The target was a lysophospholipase L1-like esterase from Bacteroidota, possibly a single domain of it, with the sequence: MVVIYVGINDVWHKQSSHTGTDYDKYLKFYQALINKIQGAGSKVVLVTPSVVGEKKDGTNELDADLNKYAEGIRSLAAKNNLPVCDLRKVFTEYEAKNNPEDKEKGILTVDRVHLNETGNKLVADQLLPLVK

The starting design was an 83-residue minibinder with the sequence: QKVTIIENFGGFLLPFTFQANSKKLLYKFFNLLEKYEIPIDKLMEKLEKKGKKKDDEKVKKKIMKEIQKEIQKEMKKIEKEDQ

Modelled complex:
Amino acid sequence: MVVIYVGINDVWHKQSSHTGTDYDKYLKFYQALINKIQGAGSKVVLVTPSVVGEKKDGTNELDADLNKYAEGIRSLAAKNNLPVCDLRKVFTEYEAKNNPEDKEKGILTVDRVHLNETGNKLVADQLLPLVK
Amino acid sequence: QKVTIIENFGGFLLPFTFQANSKKLLYKFFNLLEKYEIPIDKLMEKLEKKGKKKDDEKVKKKIMKEIQKEIQKEMKKIEKEDQ
């Protein structure tokens, strides 16, 4: 069982360069990685990116890009008949319920990007049923 | 149930393999991974500001692989304590 936990760094590092070409290359890379892992005889789980910034209602700088990349990964999972750990949805819904003050960080992240203990627990809770 | 998590670690795709028998092991893995990721991201930002050198990429990769080995050692210890 292989979990592809890749994606947030590609979006995060691209906030100054933001073309659809980079998105297309990302999806091609992701498909090639799926093919390689399946060719080695392993099952695959895909993971959508979580958050960069914890504000609600699409008000974080990278929300549009994160949504785009998440949808790309969901589409790849459907195309390849693979399970997806949809952290984008899970984290966004958690923030809606648990971030009433609309903070940038401190609910699931230490610094808008790196997960705190609550964020890491949420990831583990979502992955466990898919890897058992 | 062994799981391999492929993570973009310091700009390199690195595998981490451990027993995912319990929520506790997954939880400890992600906490451990995060412990190393913050210093690594700061280091990578510094190296990018110094400019591009071929030797810098080799050094980055070597550092990431050494940290991967440390994380794997810690996971083996945690798995043993969980038995």

The site had two main parts. The binder's first strand paired with the target's N-terminal strand through backbone hydrogen bonds to Met1, Val3 and Tyr5. The binder's first helix lay along the target helix bearing Asn120, Lys121, Ala124, Asp125, Leu127 and Leu128, and reached a loop holding target His114 and Leu115. All structures and outcomes described here were computational predictions, not laboratory measurements. Each trial was made on the best design so far and compared with it.

Trial 1 introduced Phe30Val in the binder's helix, where the phenylalanine packed against target Tyr5, Asn120, Val123 and Leu127. The variant was predicted to bind no differently and was not kept. Valine retained target Asn120 and Val123 and added Ala124, while binder Tyr27 gained a hydrogen bond to target Asp125. These gains may have offset the smaller side chain's shorter reach.

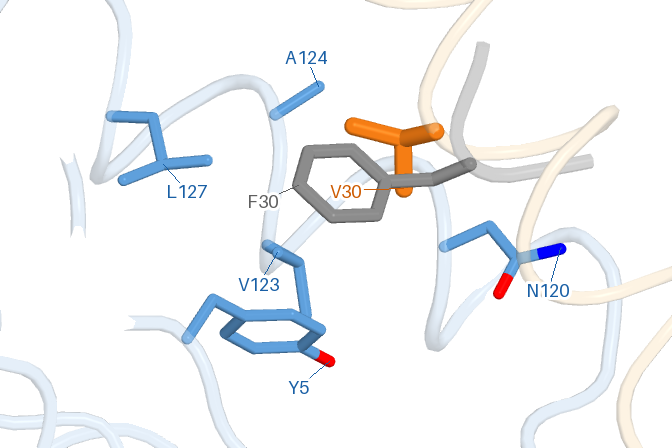
Phe30Val near target Tyr5, Asn120, Val123, Ala124 and Leu127, with the old side chain gray, the new one orange and target residues blue. Dashes in these pictures mark polar contacts in a single prediction; the text counts only contacts that most of the models share.

Trial 2 combined Leu13Trp and Glu34Lys. Leu13, on the binder's second strand, touched target Val6 and Phe29, while helical Glu34 lay against target His114 and Leu115 and hydrogen-bonded to the Leu115 backbone. The predicted effect on binding was null, and the pair was dropped. Tryptophan reached further, to target Tyr26, Tyr30 and Leu33, and hydrogen-bonded to Asp10, but lysine only grazed the target. A gain and a loss may have cancelled.

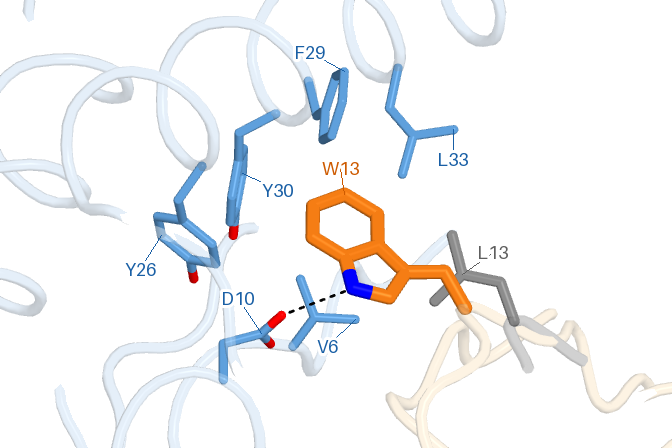
Leu13Trp among target Val6, Asp10, Tyr26, Phe29, Tyr30 and Leu33.

Trial 3 made Glu34Ser, replacing the same glutamate beside target His114 and Leu115. The mutation was computed to be beneficial and was carried forward. Serine kept the hydrogen bond to the target's Leu115 backbone and added one to Asn120. A short hydroxyl side chain probably suited this polar spot better than a long, charged one.

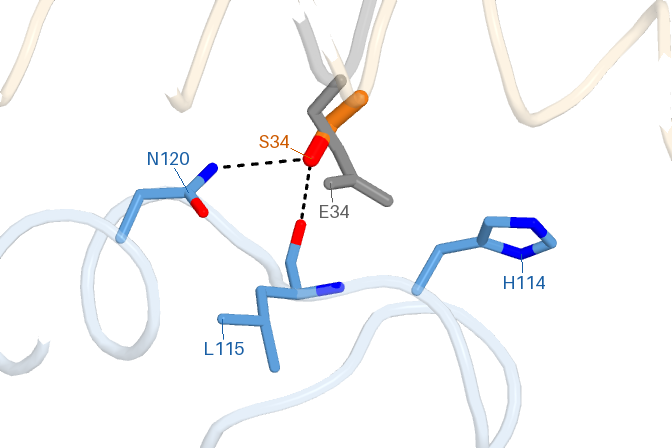
Glu34Ser beside target His114, Leu115 and Asn120.

Trial 4 tested Lys23Tyr in the binder's helix. The lysine touched target Ala124 and formed a salt bridge with Asp125, but sat near the like charge of target Lys121. Modelled binding was unchanged, so lysine stayed. Tyrosine packed against all three residues, and relief from repulsion may have been balanced by loss of the salt bridge.

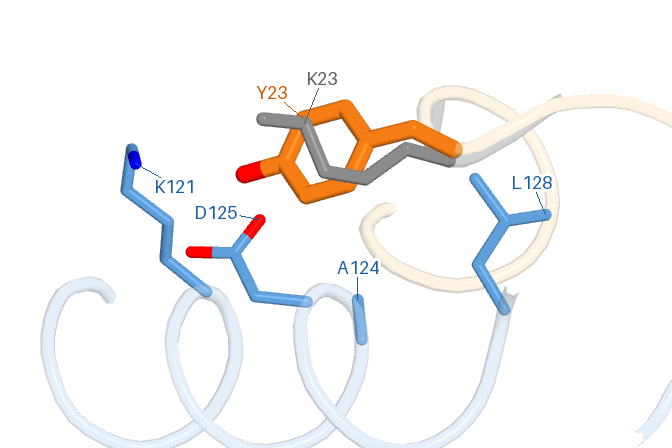
Lys23Tyr near target Lys121, Ala124, Asp125 and Leu128.

Trial 5 paired Glu7Lys with Lys23Leu, replacing the same lysine and a strand glutamate that lay against target Tyr5 and hydrogen-bonded to Asn9. The predicted effect was favorable, and both mutations were kept. Lys7 still touched target Tyr5, and Leu23 packed against target Lys121, Ala124 and Asp125. Binder Asn8 gained a backbone hydrogen bond to target Tyr5, although Ser34 lost its bond to target Leu115. Longer strand pairing or the fit of leucine could have helped, but neither mutation was isolated.

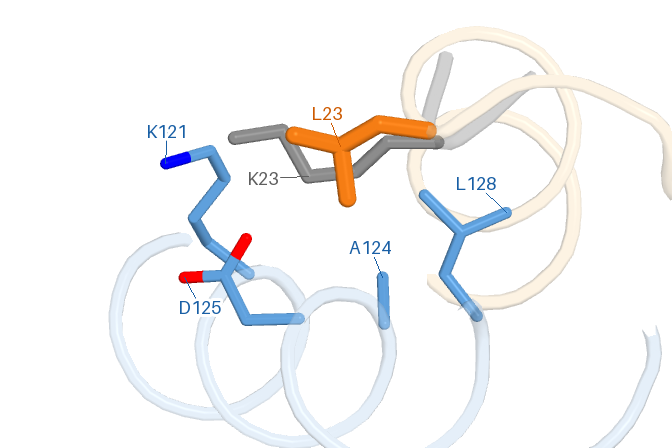
Lys23Leu near target Lys121, Ala124, Asp125 and Leu128.

Trial 6 introduced Glu37Asn further along the binder's helix, where glutamate only brushed target His114. The mutation was computed to be inconsequential and was set aside. Asparagine packed against the histidine while binder Asp41 lost its packing there, suggesting that one contact replaced another.

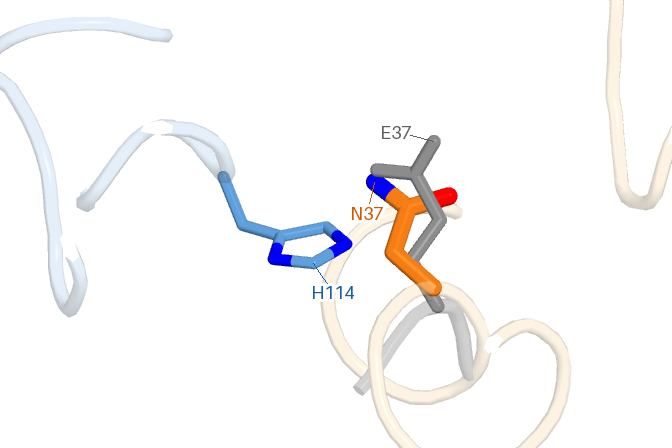
Glu37Asn beside target His114.

Trial 7 made Asn31Met, at a helix residue that hydrogen-bonded to target Asn120. The variant was expected to bind about equally well and was not adopted. Methionine lay against target Glu117 and Asn120, and this packing apparently made up for the lost hydrogen bond.

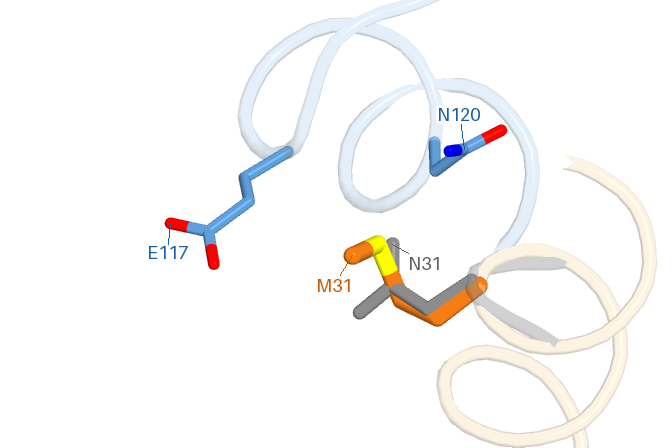
Asn31Met beside target Glu117 and Asn120.

Trial 8 combined Gln1Ser and Ile5Leu. The binder's terminal Gln1 made only marginal contact with target Val131 and Lys132, while Ile5, in the strand, packed against target Val3 and Tyr5. The predicted effect was favorable, and the pair entered the best design so far. Both new residues kept the same partners. In the helix, Leu23 shifted from target Ala124 and Asp125 to Leu128, and Tyr27 gained contact with target Ala124 and a hydrogen bond to Asp125. The helix may have settled better, though neither mutation could be credited alone.

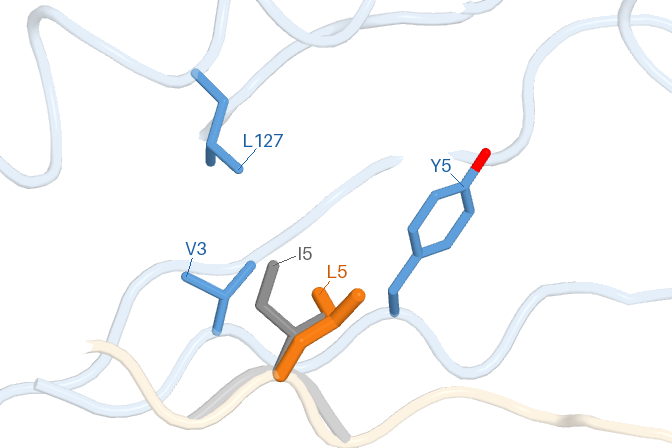
Ile5Leu near target Val3, Tyr5 and Leu127.

Trial 9 tested Ile6Val with Ile38Gln. Ile6 touched target Val2 and paired through its backbone with target Val3 and Tyr5, while helical Ile38 rested on target His114. The pair was computed to make no real difference and was dropped. All these contacts persisted, plausibly because valine also favors strands and glutamine can lie against a histidine ring.

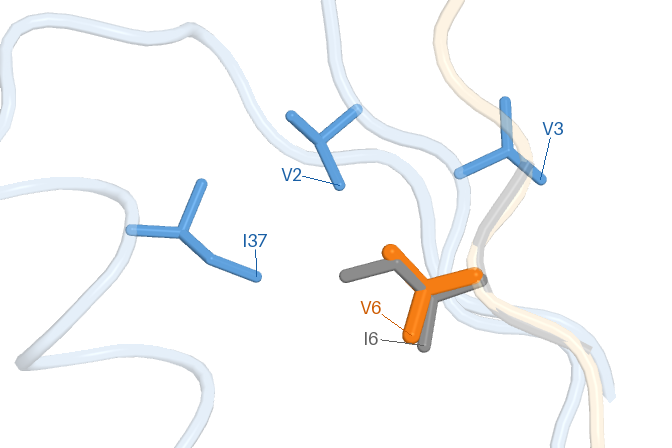
Ile6Val near target Val2, Val3 and Ile37.

Trial 10 introduced Phe30Ile, where the ring now touched target Asn120, Val123, Ala124 and Leu127. The variant was predicted to bind worse and was rejected. Isoleucine reached only the first two, and binder Asn8 lost its backbone bond to target Tyr5. Poorer filling of the hydrophobic patch was possible, but the smaller valine had been tolerated in the starting design, so size alone did not explain the result.

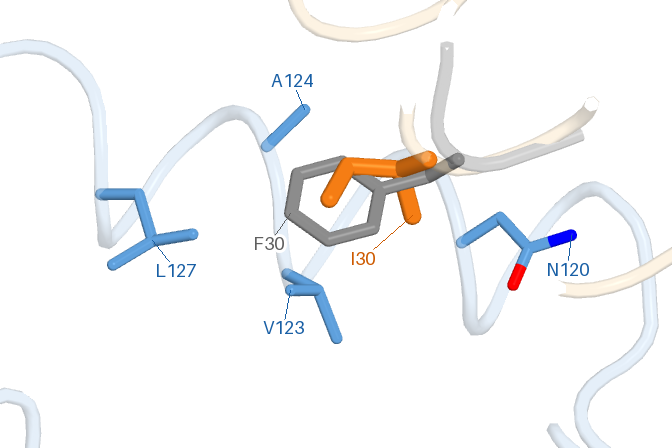
Phe30Ile against target Asn120, Val123, Ala124 and Leu127.

Trial 11 made Ser34Thr, at the serine hydrogen-bonded to target Asn120. The modelled effect was null, and serine was retained. Threonine made the same bond, suggesting that the hydroxyl was the useful feature and that an extra methyl group could be accommodated.

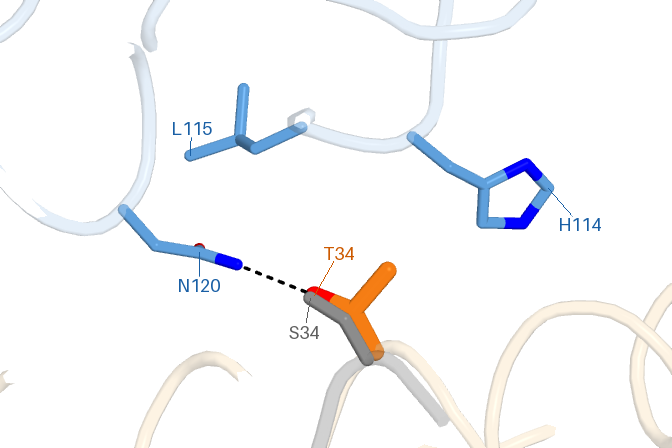
Ser34Thr beside target His114, Leu115 and Asn120.

Trial 12 combined Glu37Asn and Ile38Leu, at helix residues that both packed against target His114. The pair was computed to be detrimental and was discarded. Leu38 kept the contact, whereas Asn37 only grazed the histidine. Because Glu37Asn alone had been neutral in an earlier design, leucine or the combination was the likelier cause, though the contacts gave little explanation.

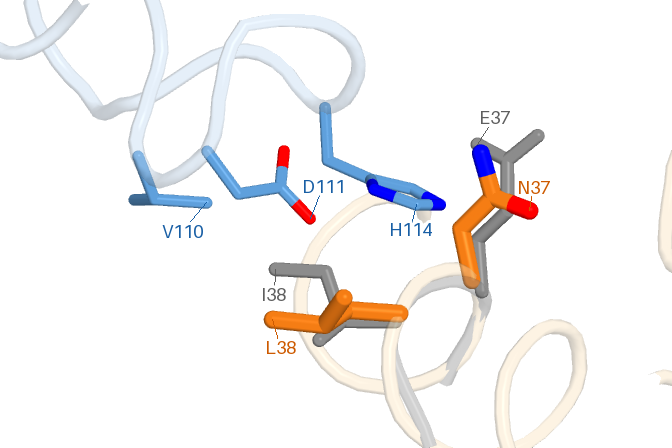
Ile38Leu and Glu37Asn near target Val110, Asp111 and His114.

Trial 13 tested Leu5Asp with Ile6Arg in the binder's strand. Leu5 packed against target Val3 and Tyr5, and Ile6 touched target Val2 and made backbone bonds across the strand pair. Predicted binding was far worse, and the variant was rejected. It could not be placed reliably on the target, so its contacts were unknown. Charges at these hydrophobic positions probably disrupted the pairing, although the two effects could not be separated.

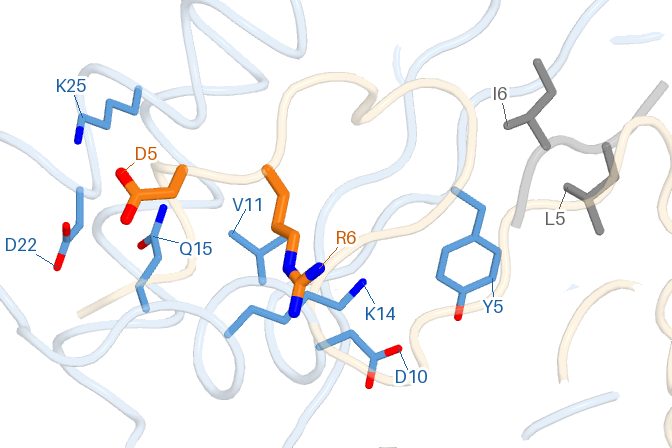
Leu5Asp and Ile6Arg laid onto the earlier design's pose, with target Tyr5, Asp10, Val11, Lys14, Gln15, Asp22 and Lys25.

Trial 14 introduced Tyr27Gln in the binder's helix, where tyrosine touched target Lys121 and Ala124 and hydrogen-bonded to Asp125. The predicted effect was null, and tyrosine stayed. Glutamine touched only Lys121, while binder Leu23 moved back toward target Ala124 and Asp125. The ring and its hydrogen bond therefore appeared dispensable.

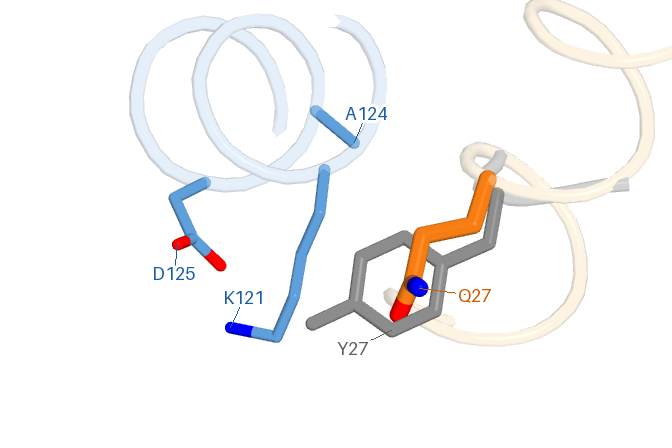
Tyr27Gln near target Lys121, Ala124 and Asp125.

Trial 15 made Leu26Gln, at a helix residue packed against target Ala124 and Leu128. The mutation was computed to be detrimental and was not kept. Glutamine retained both contacts and even reached target Leu127. The likely cost was placing a polar amide among hydrophobic side chains that offered it no hydrogen bonds.

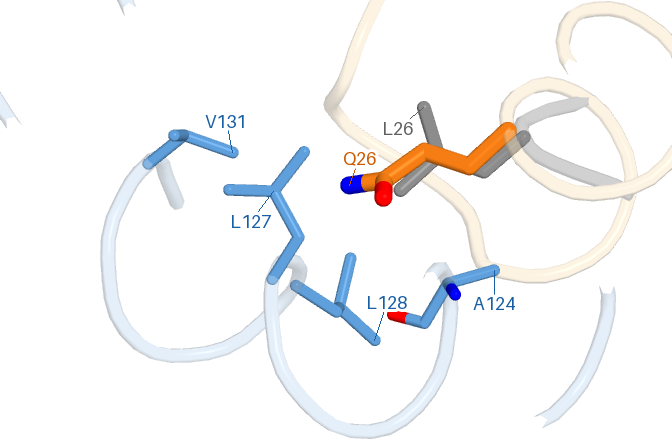
Leu26Gln among target Ala124, Leu127, Leu128 and Val131.

Trial 16 paired Phe30Asn with Asp41Trp. Phe30 covered target Asn120, Val123, Ala124 and Leu127, while Asp41, further along the helix, touched and hydrogen-bonded to target His114. The variant was expected to bind far worse and was discarded. Asn30 contacted only target Asn120, bonding to its backbone, and Trp41 packed against target Trp12 and His114 without the hydrogen bond. Lost hydrophobic cover was a plausible cause, but the change at position 41 may also have contributed.

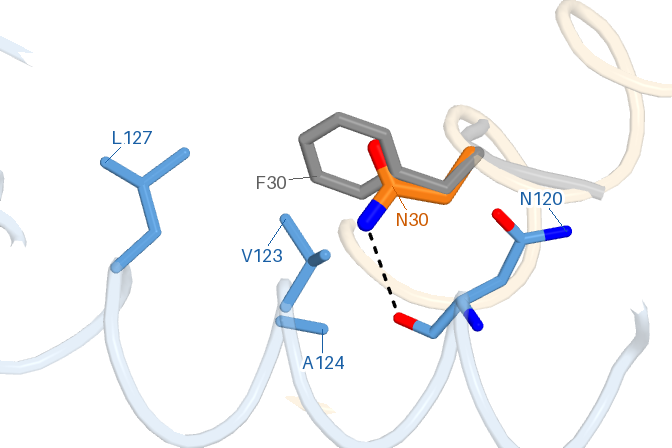
Phe30Asn against target Asn120, Val123, Ala124 and Leu127.

Trial 17 combined Tyr27Phe and Phe30Met, removing the hydroxyl bonded to target Asp125 and the ring over target Val123, Ala124 and Leu127. The predicted effect was null, and neither was adopted. Phe27 lay against target Glu117, Asn120 and Lys121, while Met30 touched target Asn120 and Val123. These were the contacts isoleucine had made with a poorer outcome, so methionine's flexibility may have mattered more than which residues it touched.

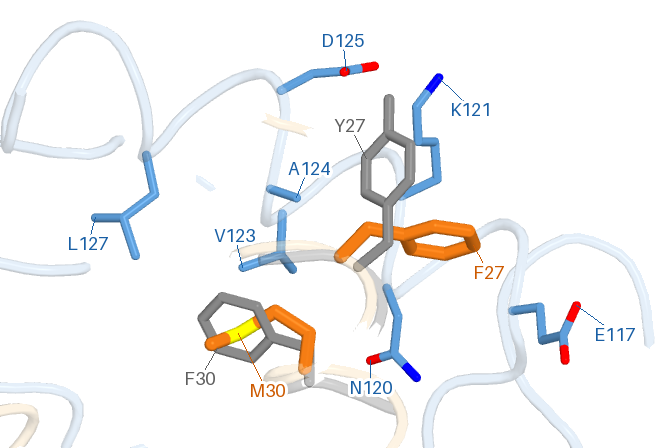
Tyr27Phe and Phe30Met along target Glu117, Asn120, Lys121, Val123, Ala124, Asp125 and Leu127.

Trial 18 tested Lys2Glu at the start of the binder's strand, where lysine only skimmed target Met1. The charge reversal was computed to be inconsequential and was dropped. Glutamate was equally peripheral, which probably explained the indifference to charge.

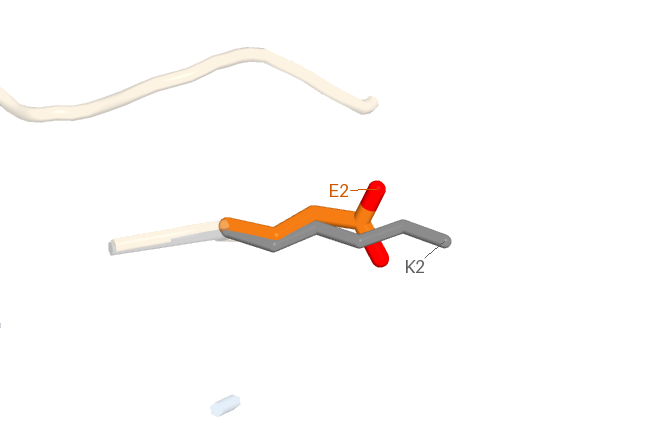
Lys2Glu, with no target residue close enough to be drawn.

Trial 19 paired Phe30Met with Glu37Asn, replacing the ring on the target's hydrophobic helix face and the glutamate against target His114. The variant was predicted to bind no differently and was not kept. Met30 again touched target Asn120 and Val123, and Asn37 made only slight contact with the histidine. Binder Leu26 picked up target Leu127, perhaps covering some of the surface the ring had left.

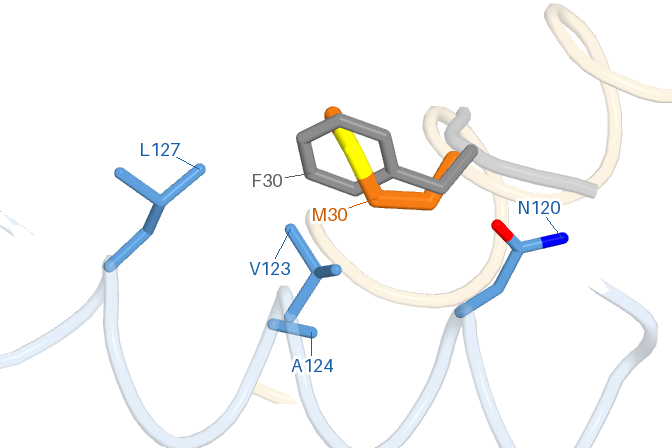
Phe30Met against target Asn120, Val123, Ala124 and Leu127.

The best design overall came from trial 8 and carried Gln1Ser, Ile5Leu, Glu7Lys, Lys23Leu and Glu34Ser. It was predicted to bind far better than the starting design, with a confidently modelled interface. Its sequence was: SKVTLIKNFGGFLLPFTFQANSLKLLYKFFNLLSKYEIPIDKLMEKLEKKGKKKDDEKVKKKIMKEIQKEIQKEMKKIEKEDQ

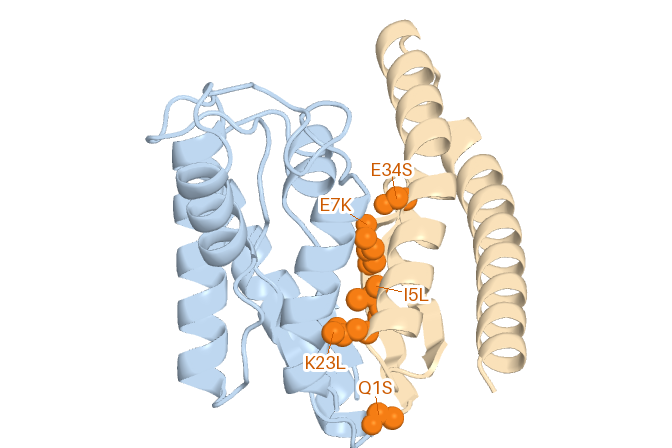
The final complex, with the target pale blue, the binder pale orange and side chains that differ from the start as orange spheres.

Overall, the predictions favored a binder that paired with the target's N-terminal strand and covered the hydrophobic face of the neighboring helix. In the strand, they favored aliphatic residues at binder positions 5 and 6, against target Val2, Val3 and Tyr5. In the helix, they favored leucine at 26 and phenylalanine at 30, with methionine a tolerated alternative at 30, over the patch formed by target Val123, Ala124, Leu127 and Leu128. A small hydroxyl residue, serine or threonine, suited position 34 beside target Asn120. Lys7 and Leu23 were favored as a pair, as were Ser1 and Leu5, while binder positions 2, 27, 31 and 37 tolerated the substitutions tried singly there.

The predictions disfavored charges at binder positions 5 and 6 together, polar glutamine at 26 and isoleucine at 30. They also disfavored Asn30 combined with Trp41, and Asn37 combined with Leu38, which supported keeping Ile38 and Asp41 against target His114.